Engineer: The target is a transglycosylase SLT domain-containing protein from Pseudomonadota: MLRKYGISCIVAVSFANSLLANELPDAAISSNCWVDAGTRYQVDPWLLYAIAEQESSLNPLAVNHNNRDKSRDVGIMQINSFWFPKLEKYGLSEQSLFDPCTNIHVGAWILSQSIQVFGNNWRAVGAYNAGTGKNETRENLRQKYAERVYQRYLRLVSGGMHKPAEP

The starting minibinder is: KKKLSKKQREKLVDLAQKKLIKKLEKGKPVDPDIMDFLIFANRHPFPDDDDEDDEDDDDEIEKIMEFLEEDDDEWSEEFKKSYKKILE

Co-folded model of the target and the binder:
């Protein structure tokens, strides 16, 4: 009796495990795009997450129209439309930027360019918003933005167990 | 007293944006400082004409004006004409 039911239980357990295993491959779609982008561009994944939270509240469908409706910022990292002609040469359309993983990778690439100018520090994080121009208005805007991202970053890394240099 | 108004600065940025996009579409080299400033200027409004820090961007606006004056190709004259009209 138990052996017959045990055989049936083995089959039923196998089906339940297959359902969980099938969800696990779909959970690989949730593979950590922050880690993947951070590894590719040599930036802290928690920093990318903090920027995305500051920029879009983690909304992959965010679109914000800029001054005089002359450009727009798109997706979870708020990629500016001035990048679109260059991105198109890599086969990336504006529509592809609503995919959060694609958007995160592009955002990390943009941040890495600011890092090339200012080094891997909070000034470069400020440049994600205020660019690399060298005047007092730009520096003040970089500092303010970096402070907002820094506060989000500290919250994410749980009370300074990893404590980056202040901006 | 050739201080540019907020509206003139906005028109110069908008015109420079059209020129930049045309250069990018034709695969021509673009000064990264111009692109950097145009992204910034579209994200951050110019200060009002009576604000105390309304001249912080004067050096960058001068670069935009130089960019608009450049003799690049056959289409450069349209931008130069429009640029001079903005300054009137």
């Amino acid at each position: 009796m138990l052996r017959k039911y045990g055989i049936s239980c083995i089959v039923a357990v196998s089906f339940a495990n297959s359902l969980l295993a099938n969800e696990l491959p779909d959970a690989a779609i949730s593979s950590n795009c922050w880690v993947d982008a951070g590894t590719r561009y040599q930036v802290d994944p928690w920093l990318l997450y903090a920027i995305a939270e500051q920029e879009s509240s983690l909304n992959p469908l965010a679109v914000n129209h800029n001054n005089r409706d002359k450009s727009r910022d798109v997706g979870i990292m708020q990629i500016n439309s001035f990048w679109f002609p260059k991105l198109e040469k890599y086969g990336l359309s504006e529509q592809s930027l609503f995919d959060p993983c694609t958007n995160i990778h592009v955002g990390a690439w943009i941040l890495s360019q600011s890092i090339q100018v200012f080094g891997n520090n909070w000034r470069a994080v400020g440049a994600y918003n205020a660019g690399t121009g060298k005047n007092e208005t730009r520096e003040n805007l970089r500092q303010k933005y970096a402070e907002r991202v820094y506060q989000r970053y500290l919250r994410l890394v749980s009370g300074g167990m990893h404590k980056p240099a202040e901006p | 007293k050739k201080k540019l108004s907020k509206k003139q600065r906005e028109k110069l940025v908008d015109l420079a944006q059209k020129k930049l996009i045309k250069k990018l579409e034709k695969g021509k080299p673009v000064d990264p400082d111009i692109m950097d400033f145009l992204i910034f200027a579209n994200r951050h409004p110019f200060p009002d004409d009576d604000d105390e820090d309304d001249e912080d961007d004067d050096d960058e606006i001068e670069k935009i004006m130089e960019f608009l004056e450049e003799d690049d190709d056959e289409w450069s004259e349209e931008f130069k004409k429009s640029y001079k009209k903005i300054l009137e």

Analyst: All structures and binding outcomes here are predictions from modeled complexes, not measurements.

Engineer: What's the likely effect of P45G in the binder?

Analyst: Likely a large loss in binding. P45, in the loop after helix 2, rests against target N67, and with glycine no reliable complex emerges. Proline's rigidity may help hold that loop in shape.

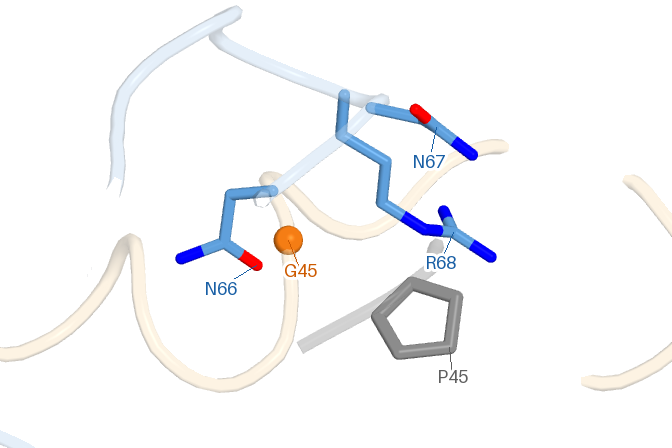
P45G near target N66, N67 and R68, with the old side chain gray, the new one orange and target residues blue. Here and below, any dashes link polar atoms that lie close in one sampled model; the description keeps to bonds found in a majority of the models.

Engineer: Is F40Y together with R43L deleterious to binding?

Analyst: Yes, severely so in the prediction. On helix 2, F40 lies against target A130, R138 and L141, while R43 forms a salt bridge with target D73 and hydrogen bonds to the backbone of Q78 and Y128. The variant has no dependable placement. Leucine cannot make those polar bonds, but the two replacements' effects cannot be separated.

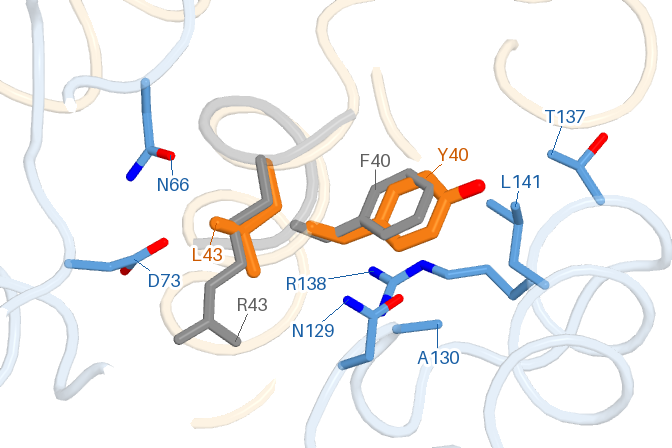
F40Y and R43L, overlaid on the earlier pose, near target D73, A130, R138 and L141.

Engineer: Would R43K bind better or worse than the working design?

Analyst: Much worse, by prediction, with no trustworthy pose. Lysine keeps the charge, so the site probably needs arginine's broad guanidinium group, which can bond to several partners at once.

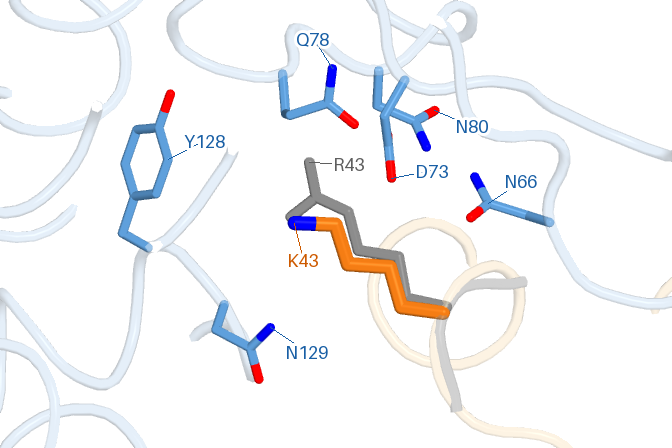
R43K, overlaid on the earlier pose, near target D73, Q78 and Y128.

Engineer: Can I order Q17W without worrying about losing binding?

Analyst: No, binding likely drops sharply. Q17, on helix 1, touches target K70 and F82. Tryptophan keeps F82 and trades K70 for S71. That small shift hardly explains the loss, though the ring may be too bulky here.

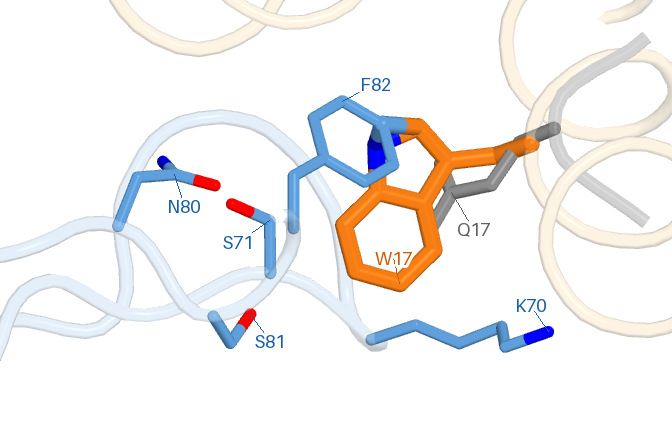
Q17W near target K70, S71 and F82.

Engineer: Should N42L go into the affinity-maturation round?

Analyst: No; it is predicted to undermine binding badly. N42, on helix 2, touches target N66 and S71 and makes two hydrogen bonds with N67. Leucine keeps S71 and reaches F82, but loses N66 and the backbone-to-backbone bond. Binder I39 also leaves target N80, while binder D36 adds packing against T132. A hydrophobic side chain may sit poorly against this polar loop.

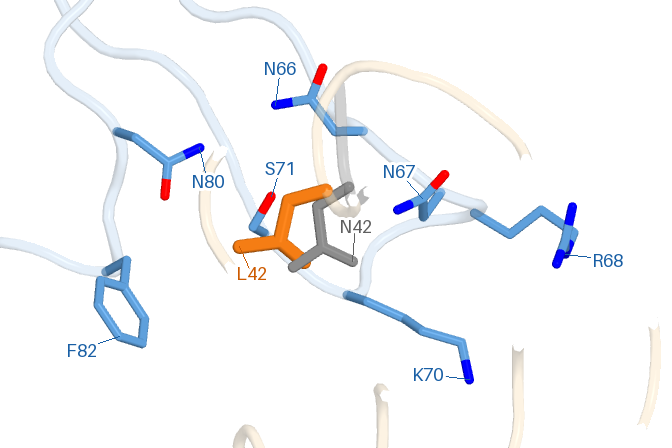
N42L near target N66, N67, S71 and F82.

Engineer: Which better describes F40H: a stronger binder than the working design, or a weaker one?

Analyst: A far weaker one, computationally, with no convincing complex. Histidine is smaller and more polar than phenylalanine, and probably covers target A130, L141 and the aliphatic stem of R138 less well.

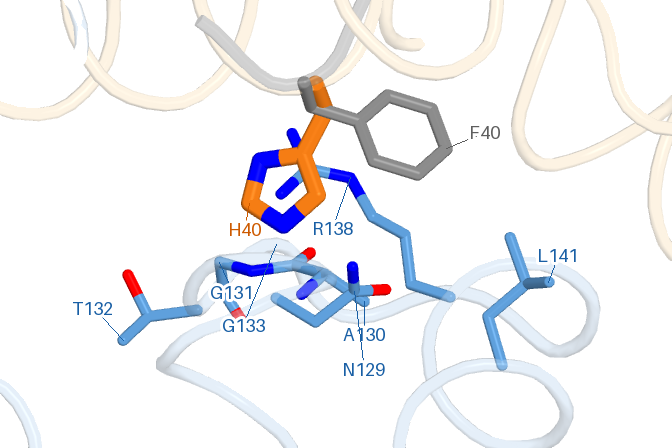
F40H, overlaid on the earlier pose, near target A130, R138 and L141.

Engineer: What's the likely effect of R43N?

Analyst: Likely a major loss in binding, and the placement is uncertain. Neutral asparagine cannot form the salt bridge with target D73, and is presumably too short to reach arginine's backbone partners.

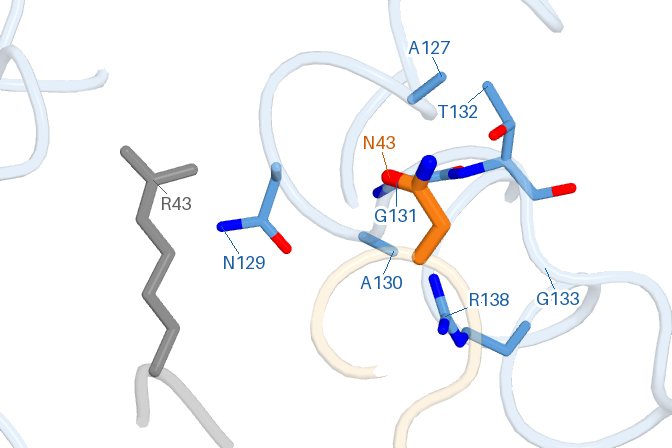
R43N, overlaid on the earlier pose, near target N129, A130 and G131.

Engineer: Is L38K deleterious to binding?

Analyst: Yes, it is predicted to be very damaging. L38, on helix 2, is one of several hydrophobic binder residues around target F82. The lysine variant finds no reliable pose, perhaps because a charge disrupts that cluster.

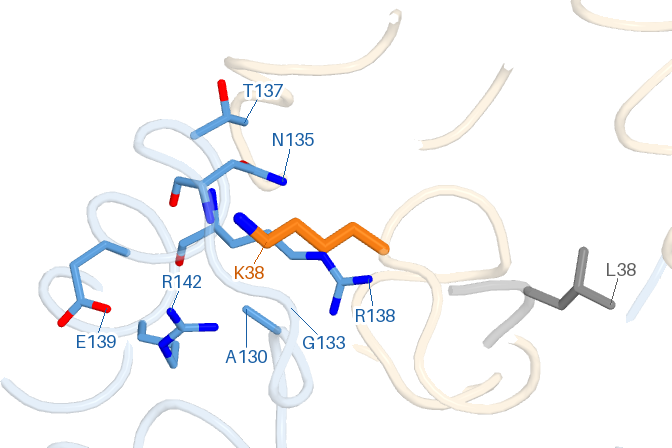
L38K, overlaid on the earlier pose, near target N135, T137 and R138.

Engineer: Would Q17Y with F40I bind better or worse than the working design?

Analyst: Far worse, the modeling suggests. Tyrosine adds bulk beside target K70 and F82, and isoleucine removes the ring against A130, R138 and L141. No credible complex results, and either replacement could be responsible.

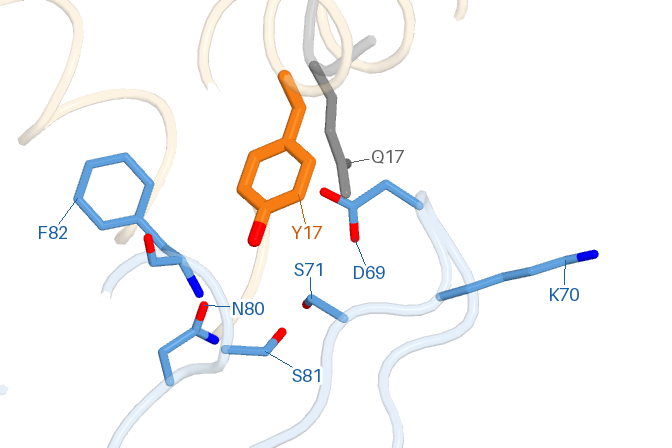
Q17Y near target K70, S71 and F82.

Engineer: Can I order F40D without worrying about losing binding?

Analyst: No, binding is expected to fall steeply, with no settled pose. Aspartate could in principle pair with target R138, but it gives up the nonpolar surface that A130 and L141 seem to need.

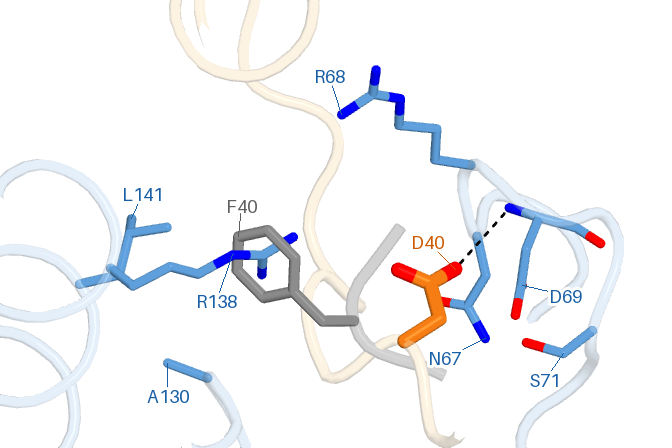
F40D near target A130, R138 and L141.

Engineer: Should L4Y with S76T go into the affinity-maturation round?

Analyst: Yes; the pair boosts predicted binding and becomes the working design. Both positions are in binder loops, and neither touches the target consistently before or after. Contacts don't explain the gain, and neither replacement can be credited alone.

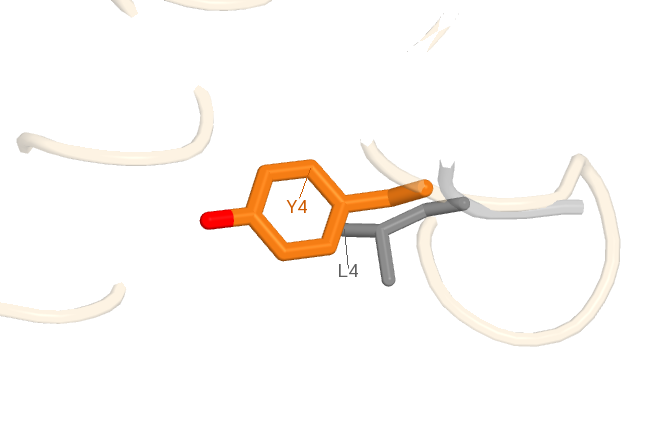
L4Y, with no target residue close enough to be drawn.

Engineer: Which better describes Q17S on that background: a stronger binder or a weaker one?

Analyst: A stronger predicted binder, so it joins L4Y and S76T in the working design. Serine gives up target K70 but keeps F82. Binder D14 now packs against target R68, and binder E25 against P85. A smaller side chain may let helix 1 settle closer, consistent with the losses in variants carrying large rings here.

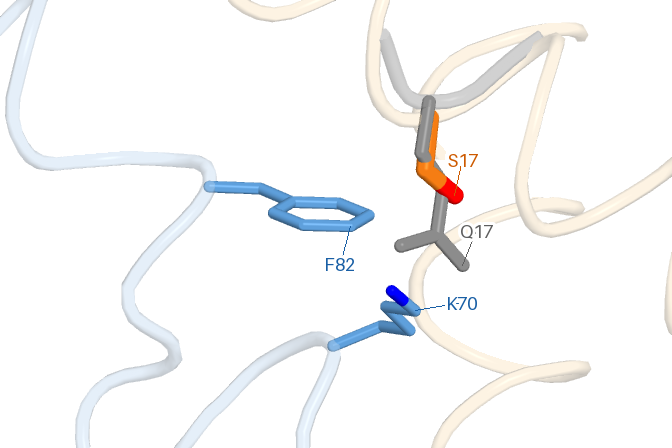
Q17S near target K70 and F82.

Engineer: What's the likely effect of L24E with I39S?

Analyst: Likely a loss in binding. On helix 1, L24 lies against target P85 and K86; glutamate instead forms a salt bridge with K86 and a backbone hydrogen bond with K89. On helix 2, I39 touches target N80, F82 and W83; serine keeps only F82. Binder R43 gains a salt bridge with target E55, but binder E10 and D14 lose packing against R68, and binder S17 against F82. The new polar bonds apparently don't repay the lost packing, though the blame cannot be divided.

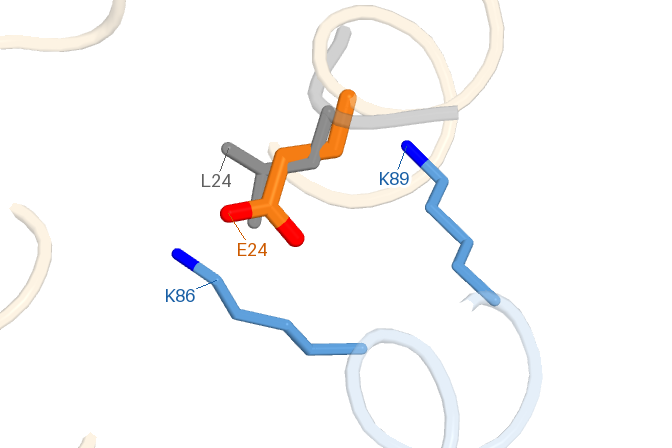
L24E near target K86 and K89, with the old binder overlaid on the new pose.

Engineer: Is E25D deleterious to binding?

Analyst: Yes, strongly, according to the prediction. E25, on helix 1, rests on target P85, whereas aspartate only grazes K89. Binder L24 loses target K86, and binder N42 loses a hydrogen bond to N67, although binder D56 escapes a like-charge encounter with target E136. The charge is unchanged, so glutamate's length or greater helix preference probably matters.

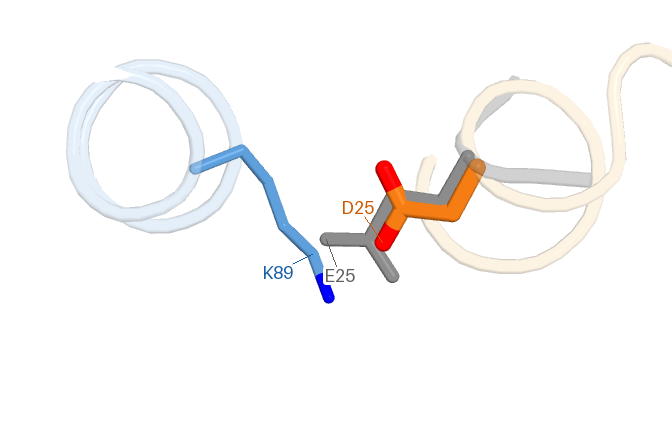
E25D near target K89, with the old binder overlaid on the new pose.

Engineer: Would I39F bind better or worse than the working design?

Analyst: Worse, as modeled. Phenylalanine keeps target N80 and reaches N129, but abandons F82 and W83. Binder R43 gains target E55 while losing its bond to Q78, and binder L24 loses K86. Isoleucine's shape seems to fit against the two aromatics better than either a ring or serine.

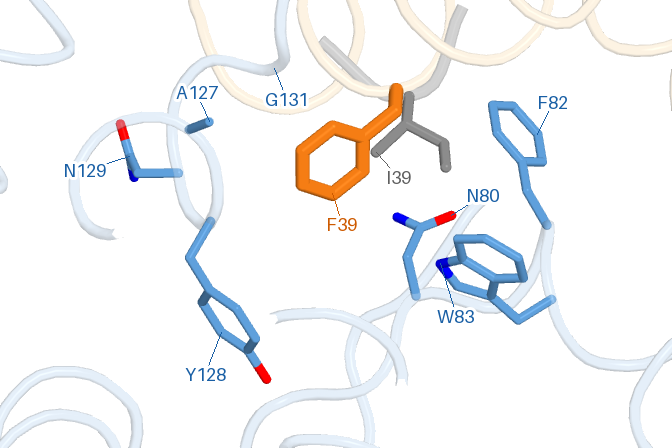
I39F near target N80, F82, W83 and N129.

Engineer: Can I order F40I without worrying about losing binding?

Analyst: No, predicted binding drops heavily and the pose is unreliable. Isoleucine is hydrophobic too, so target A130, R138 and L141 appear to need phenylalanine's size and flat face. This replacement could also account for the earlier loss alongside Q17Y.

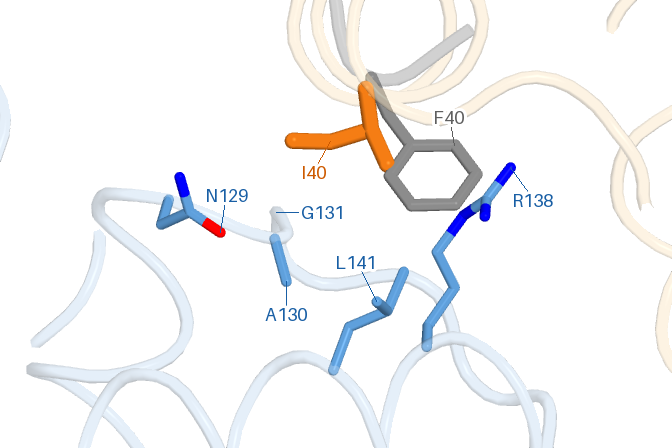
F40I near target A130, R138 and L141.

Engineer: Which design comes out best overall?

Analyst: The one carrying L4Y, Q17S and S76T, with a confidently modeled interface and far better predicted binding than the start: KKKYSKKQREKLVDLASKKLIKKLEKGKPVDPDIMDFLIFANRHPFPDDDDEDDEDDDDEIEKIMEFLEEDDDEWTEEFKKSYKKILE

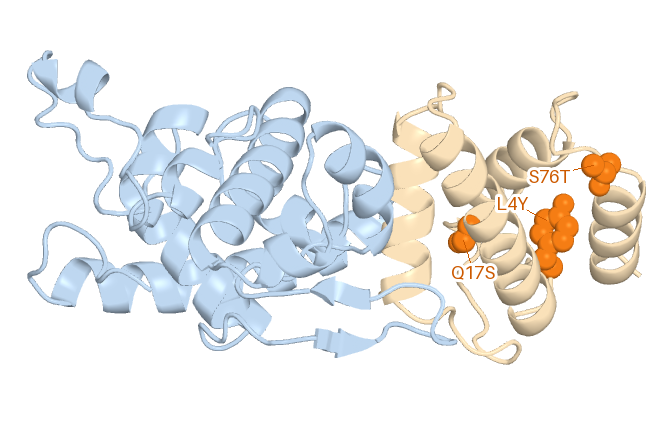
The final complex, with the target pale blue, the binder pale orange and the changed side chains as orange spheres.

Engineer: What does this target want from a binder?

Analyst: The predictions favor hydrophobic side chains around target F82, W83 and P85, supplied by binder L20, I21, L24, M35, L38 and I39, with a small residue at 17 and glutamate at 25 alongside. They favor phenylalanine at binder 40 against target A130, R138 and L141, arginine at 43 for target D73 and nearby backbone, and N42 and P45 by the target's N67 loop.

Acidic binder residues complete the modeled interface, though none of these was varied: E10 and D14 pair with target R68, and D36 and E60 with R138.

The predictions argue against bulk at binder 17, positive charge at 38, a ring at 39, and trading hydrophobic packing for polar bonds. Even conservative replacements at 25, 40 and 43 look costly.